Designing a minibinder for a YtkA-like domain

The target is a YtkA-like domain-containing protein from Campylobacterales.

Target sequence: MKSKFILVAMLLASLSFGAAWEQSASVQNIKAAVSSNKPLVVGRNELVVTLKQQNKPIENAVVEVKAFMPAMPGMPAMESRGKAVRQGHGSYKTTVSLDMRGTWQLHIFVTTKEGKKYRLKTSATI

Starting binder sequence: SRKRRRFERRMARHQRAFERWLARLRRRYAAAGDEDAITVAAGGGGEDEEDFYTADRLAQLPQDLAKYMQIVRRAFERYLQ

Here is the predicted structure of the unmutated complex.
């Protein structure tokens, strides 16, 4: 049996599990999962950020998500920021606008209750 | 009109600049050999200091600009009304 067929079967099974869109990022011992229950679209998108430190949820943090598309000739950079509302269990919900198709950088700014600041990076293509 | 001609010249200038910039990026990407992407320093010096260009990203850039230019053109047409 060719290994490519085994990998495809495993991948298809994992696609039926969890959110409609998800990306992860990490910095130091902090991990973030950024997800949406709908495919991402041009326009407003509701995102949930789930934060863990050493496998424990990060509670009571201040969280902001920045969606950023870098400038190119003829097009200025585009940016949307969303401050997140705590949902409990290390989850934080916000809305950002992705105002055109393309690859957006997502920056997740986390300030813990102890005042420590972190930035996690991932991307979204729509 | 004079405003429309100025607008059209500006759009053409942006398109030419984009084409030159994209040609440079594609040459850099081809020269990078085995790399899946190239990283280019972003202007501005802020939190977002680098742009990241994969083959897929490079292929999408003309469509991204075209969509943006449609938005700009629509706004200009509304201004004239």
């Amino acid at each position: 049996m060719k290994s490519k067929f085994i990998l495809v079967a495993m991948l298809l099974a994992s696609l039926s599990f969890g959110a409609a869109w998800e990306q992860s990022a990490s910095v130091q011992n902090i991990k973030a999962a950024v997800s949406s229950n709908k495919p991402l679209v041009v326009g407003r998108n509701e995102l949930v950020v789930t934060l863990k430190q050493q496998n424990k949820p990060i509670e009571n943090a201040v969280v902001e998500v920045k969606a950023f598309m870098p400038a190119m000739p003829g097009m200025p950079a585009m940016e949307s920021r969303g401050k997140a509302v705590r949902q409990g269990h290390g989850s934080y919900k916000t809305t950002v606008s992705l105002d055109m198709r393309g690859t957006w950088q997502l920056h997740i700014f986390v300030t813990t209750k102890e005042g420590k600041k972190y930035r996690l990076k991932t991307s979204a293509t729509i | 009109s004079r405003k429309r001609r100025r607008f059209e010249r500006r759009m053409a200038r942006h398109q030419r600049a984009f084409e030159r910039w994209l040609a440079r990026l594609r040459r850099r990407y081809a020269a990078a050999g085995d790399e899946d992407a190239i990283t280019v320093a972003a202007g501005g010096g802020g939190e977002d200091e680098e742009d990241f260009y994969t083959a897929d990203r490079l292929a999408q850039l003309p469509q991204d600009l075209a969509k943006y230019m449609q938005i700009v053109r629509r706004a200009f047409e509304r201004y004239l009304q």

All structures and outcomes here are computed rather than measured, so read every effect on binding as a prediction.

Round 1. What happens when W21I replaces a tryptophan in the binder's first helix with the smaller isoleucine? Result: The mutation is expected to hurt. Neither version can be placed reliably on the target, so contacts cannot explain the difference. The starting design remains the parent sequence, the best so far and the base for the next mutation.

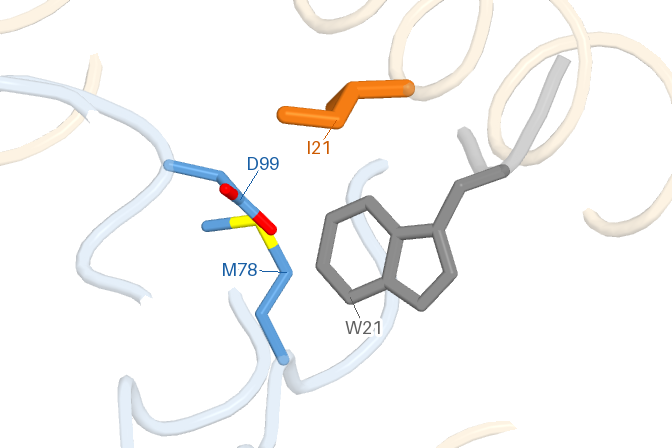
W21I near target M78 and D99, with the old binder overlaid on the new pose, the old side chain gray, the new one orange and target residues blue. These views use one predicted model apiece and draw its polar contacts as dashes; only those that persist from model to model count as bonds in the text.

Round 2. How does L61Q, a change from hydrophobic leucine to polar glutamine, fare in the binder's second helix? Result: It is expected to hurt, and L61 stays. The binder's position is uncertain with either residue, which leaves the cause open.

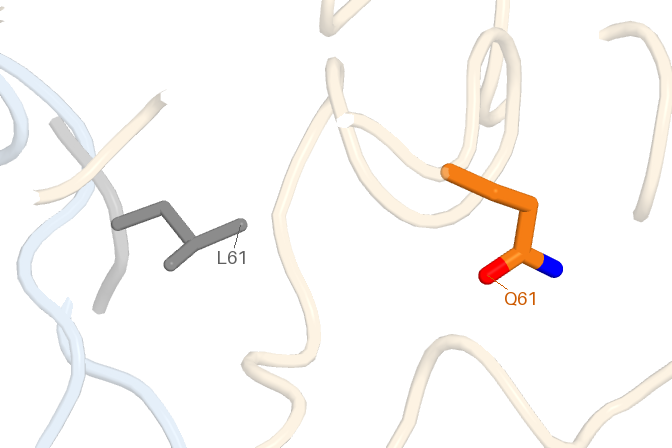
L61Q, with the old binder overlaid on the new pose and no target residue close enough to draw.

Round 3. What does Y68L do by trading an aromatic ring for leucine in the second helix? Result: This swap is expected to hurt, so the parent sequence keeps its tyrosine. Again, there is no dependable model of the complex to say why.

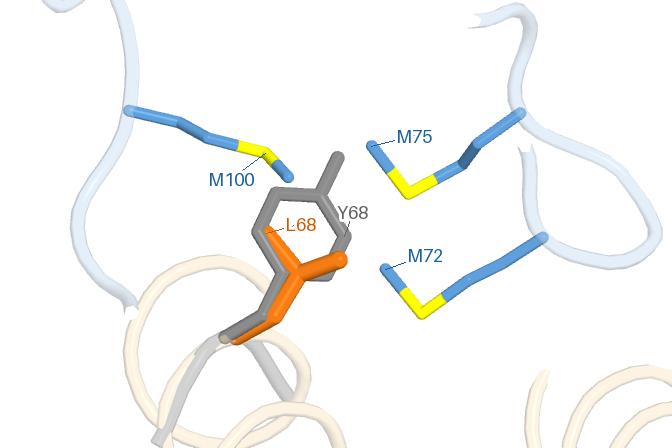
Y68L near target M72, M75 and M100, with the old binder overlaid on the new pose.

Round 4. What about K67N, which puts a short, neutral amide in place of lysine in the same helix? Result: K67N is expected to help and joins the parent sequence. The binder now has a credible placement, in which N67 rests against target R101 and hydrogen bonds to its backbone. Asparagine may suit this spot because it offers that bond without bringing a positive charge near an arginine.

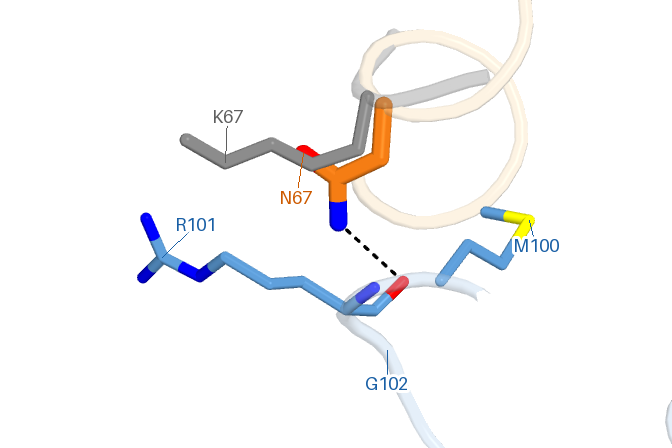
K67N near target M100, R101 and G102, with the old binder overlaid on the new pose.

Round 5. How does the second helix take R57T, from arginine to threonine? Result: The change is expected to help and is carried forward. The arginine only grazes target P70, T103 and Q105, whereas threonine sits against T103. Binder F18 and D64 gain packing with target P73 and T103, respectively, while binder D51 loses a hydrogen bond to target Q105 and binder F52 loses its packing there. Shedding a poorly engaged charge may be the benefit, though the wider shifts could also matter.

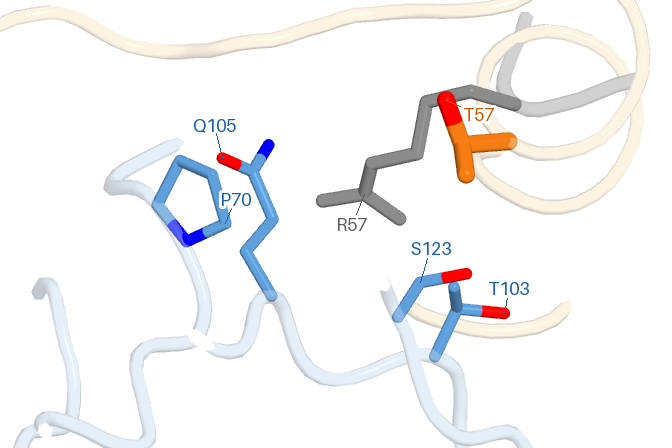
R57T with target P70, T103, Q105 and S123.

Round 6. What follows when E50F replaces glutamate with phenylalanine in the binder's second strand? Result: Little change is expected, and E50 stays. A salt bridge to target R119 gives way to a faint contact with target H107, while binder N67 picks up packing against target R101. The salt bridge seems dispensable in this setting.

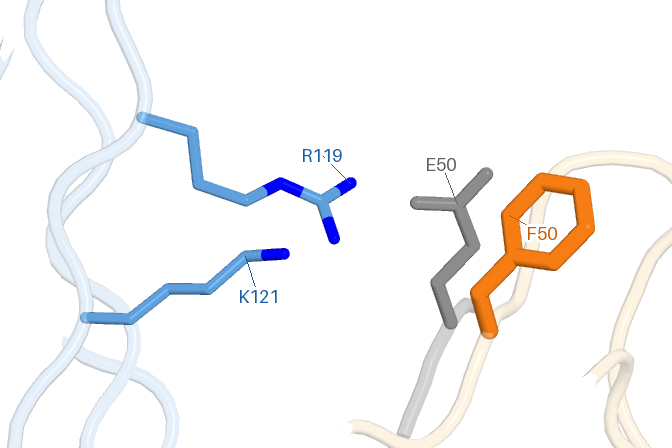
E50F with target R119 and K121.

Round 7. What is the effect of A32N, from alanine to asparagine in the first helix? Result: It is expected to be neutral and is not kept. Neither residue makes lasting contact with the target, which fits the outcome. Elsewhere, binder E49 approaches the similarly negative target E79 at no evident cost.

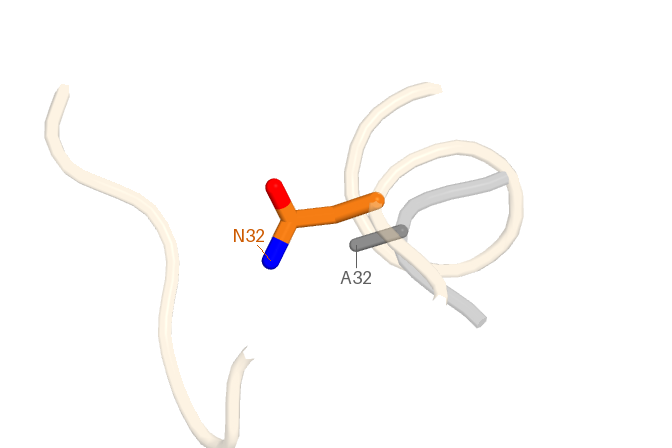
A32N, with no target residue close enough to draw.

Round 8. How does L65Y, from leucine to tyrosine, play out in the second helix? Result: The tyrosine is expected to help, and it enters the parent sequence. Leucine lies against target M72. Tyrosine keeps that contact, extends to target P73 and hydrogen bonds to the proline's backbone, although binder M69 loses touch with target G74. A ring with a polar tip plausibly suits a loop that offers both hydrophobic side chains and an available backbone carbonyl.

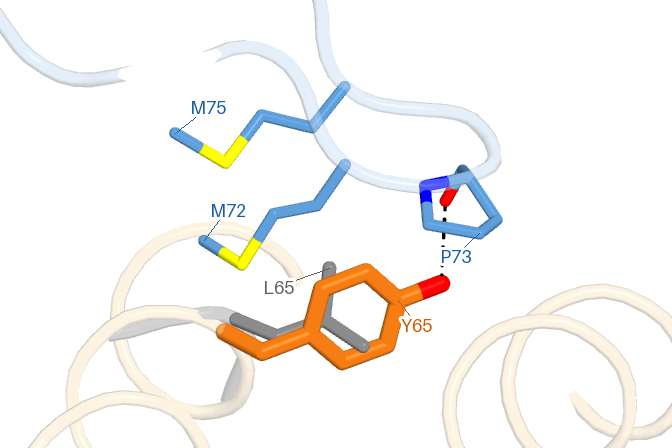
L65Y with target M72, P73 and M75.

Round 9. What if T57M puts a longer, hydrophobic methionine in the second helix? Result: Predicted binding is about the same, so T57 stays. The side chain's packing moves from target T103 to target S123, and binder L61 loses contact with target M72. Either uncharged residue appears able to find a partner on these strands.

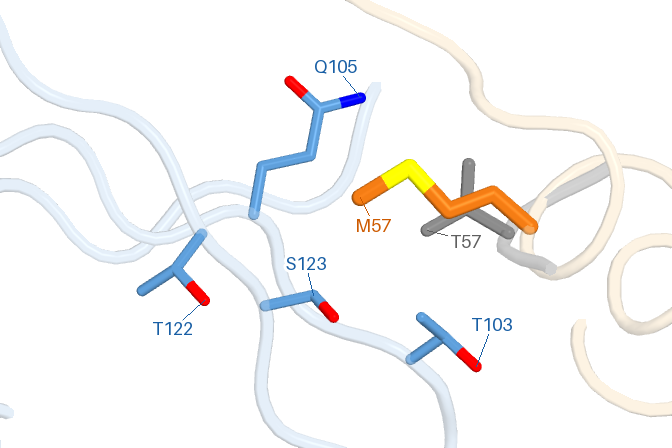
T57M with target T103, Q105, T122 and S123.

Round 10. What comes of Y68Q, from tyrosine to glutamine in the second helix? Result: It is expected to hurt and is dropped. Tyrosine nestles among target M75, P76, M78 and M100, while glutamine reaches only M75 and M100. Other contacts come and go: binder D64 gains a hydrogen bond to target T103, for example, and binder N67 loses its bond to target R101. Since leucine also fares worse here, this hydrophobic patch probably favors a broad aromatic ring.

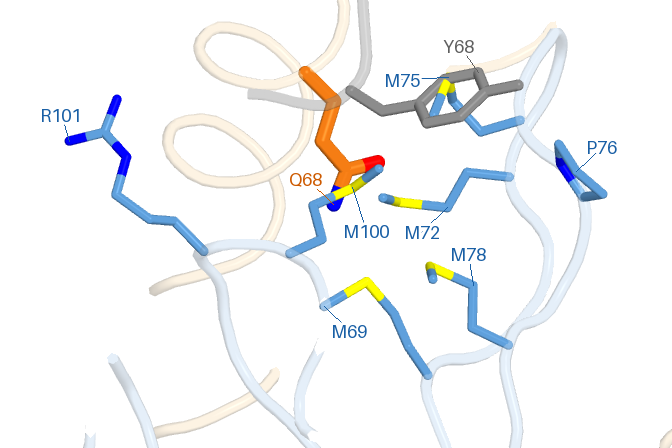
Y68Q with target residues including M75, P76, M78 and M100.

Round 11. How does Q60H, from glutamine to histidine in the same helix, compare? Result: It is expected neither to help nor to hurt, and Q60 remains. Histidine leans on target T103, which glutamine only brushes, but binder T57 loses its own packing there. This trade and other shifts nearby may cancel out.

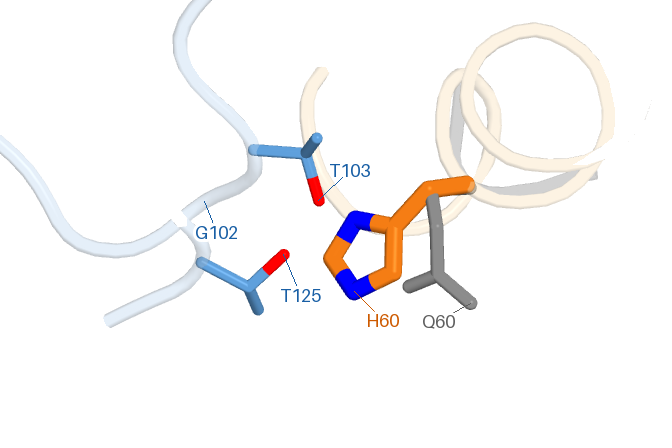
Q60H with target G102, T103 and T125.

Round 12. What does I71L do by moving the branch point of a side chain in the second helix? Result: No real difference is expected, so the parent sequence stands. Isoleucine and leucine are alike in size and hydrophobicity, and each just skims target M100.

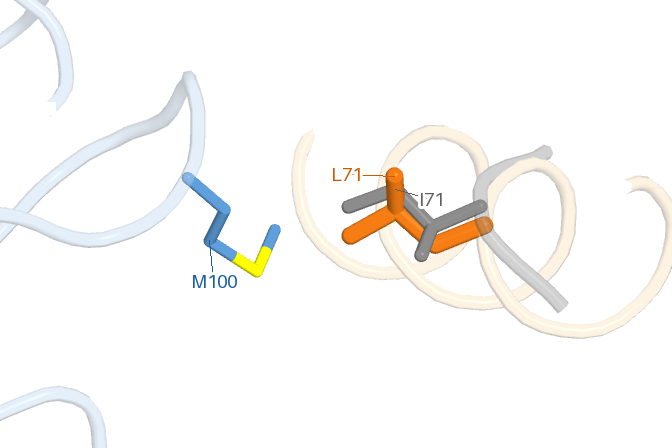
I71L with target M100.

Round 13. What happens when E47Y swaps glutamate for tyrosine in a binder loop? Result: The expected effect is neutral, and E47 is retained. Glutamate forms a salt bridge with target R81, whereas tyrosine finds no consistent partner. That charge pair may be worth little, as is common where water competes for the charges.

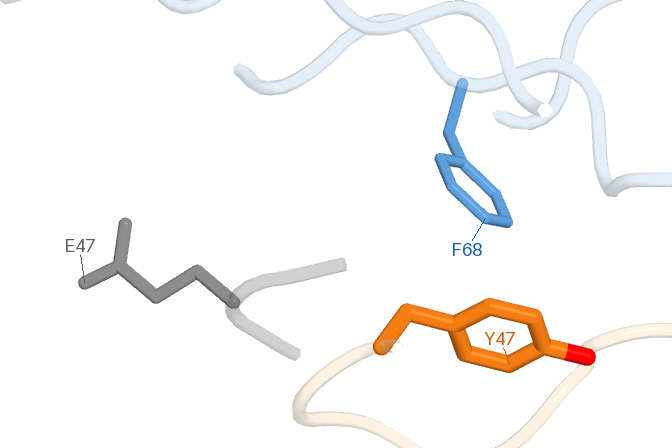
E47Y near target F68, with the old binder overlaid on the new pose.

Round 14. What about D48S, from aspartate to serine in the same loop? Result: Binding is expected to stay much as it is, and D48 remains. Aspartate lies against target F109, while serine makes only glancing contact with target R119. Binder D64 gains packing with target M69 as binder D51 loses it with target P70, perhaps evening things out.

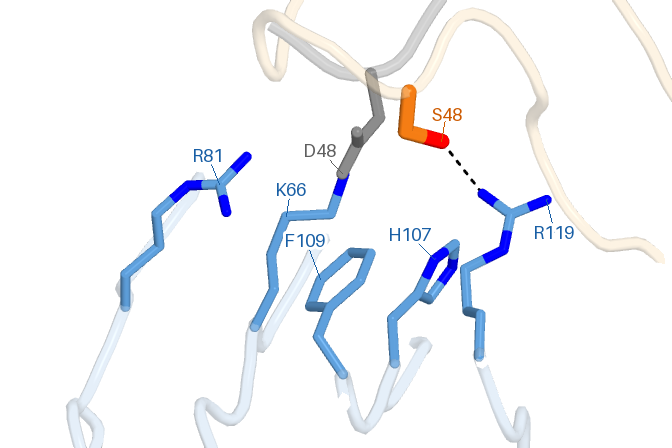
D48S with target K66, R81, H107, F109 and R119.

Round 15. How does D64E, which lengthens an acidic side chain by one carbon, fare in the second helix? Result: It is expected to hurt badly, and D64 stays. The contacts do not explain so large a loss. Like aspartate, glutamate sits against target G102 and T103 and hydrogen bonds to the T103 backbone, and it even adds a bond to that residue's side chain. The extra length might strain a close fit, but that is a guess.

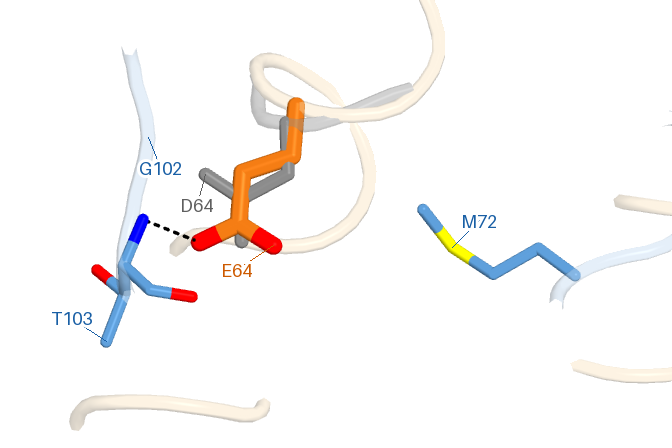
D64E with target M72, G102 and T103.

Round 16. What does D51A do by trimming aspartate to alanine in the second strand? Result: This mutation is expected to help and becomes part of the parent sequence. Both residues rest on target P70, but a methyl group probably suits the nonpolar ring better than a charge does. Binder A42 and E50 gain packing with target F68 and R119, respectively, and binder E49 forms a salt bridge with target K66. Meanwhile, binder Y53 lets go of target P70, and binder L61 of target M72.

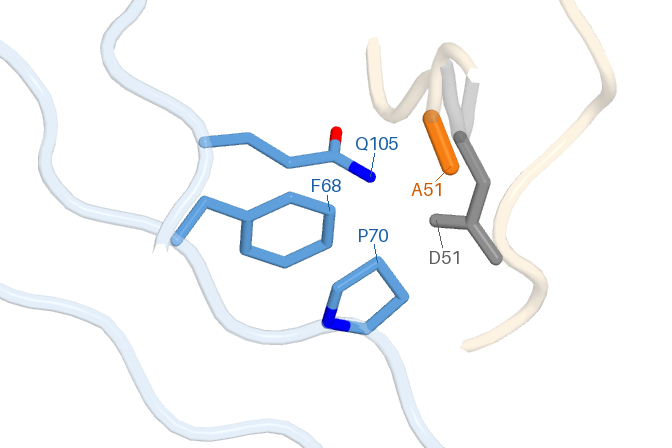
D51A with target F68, P70 and Q105.

Round 17. What if A51H places a histidine ring at that same position? Result: Histidine is expected to hurt, so A51 stays. It keeps the contact with target P70 and reaches target F68, but binder A42 loses its hold on F68. With aspartate also ranking below alanine, the site seems to prefer something small and nonpolar.

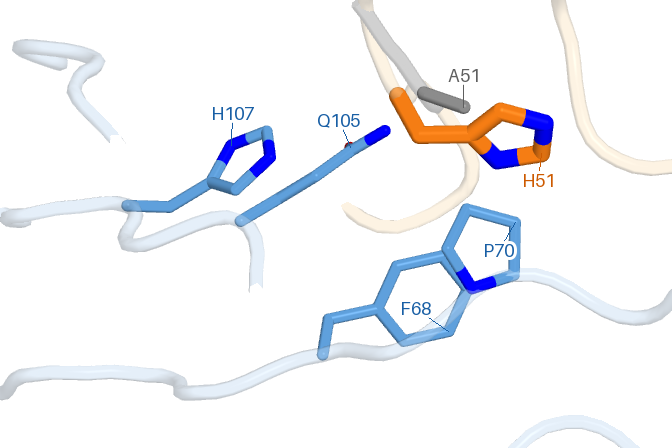
A51H with target F68, P70, Q105 and H107.

The best design in the series comes from round 16 and carries D51A, R57T, L65Y and K67N. It is predicted to bind far better than the start, and its interface is modeled with confidence.

Final binder sequence: SRKRRRFERRMARHQRAFERWLARLRRRYAAAGDEDAITVAAGGGGEDEEAFYTADTLAQLPQDYANYMQIVRRAFERYLQ

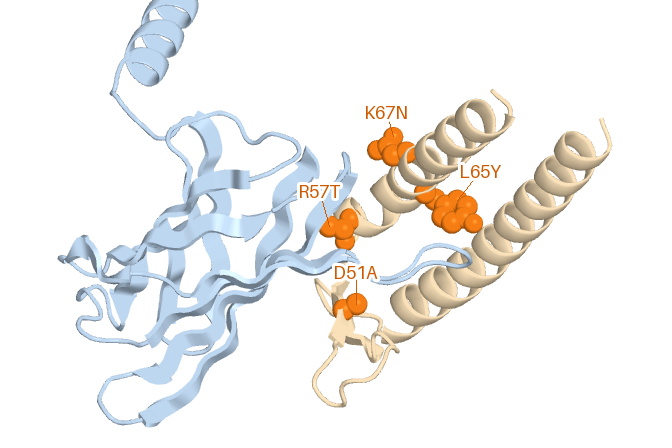
The whole final complex, with the target pale blue, the binder pale orange and side chains that differ from the start as orange spheres.

What does this target want from a binder? The predictions favor aromatic side chains against its methionine- and proline-rich surface. Binder Y65 and W21 cover target M72 and P73, supported along that loop by binder H14, A17 and F18, while binder Y68 meets target M75, M78 and M100. Beside that patch, they favor short polar residues: binder N67 and D64 hydrogen bond to the backbone of target R101 and T103, respectively. At binder position 57, uncharged threonine and methionine do about equally well.

Along the binder's second strand, the predictions favor a small alanine at 51 against target P70. Next to it, binder F52 makes a backbone hydrogen bond with target Q105 and lies across target Q105, H107, K121 and T122. Binder E49 and E50 pair with positive target residues, though the substitutions tried at binder positions 47, 48 and 50 change little.

The predictions argue against shrinking the binder's aromatics at 21 and 68, and against glutamine at 61, arginine at 57, lysine at 67, and aspartate or histidine at 51. Above all, they disfavor lengthening binder D64 to glutamate, however conservative that swap looks.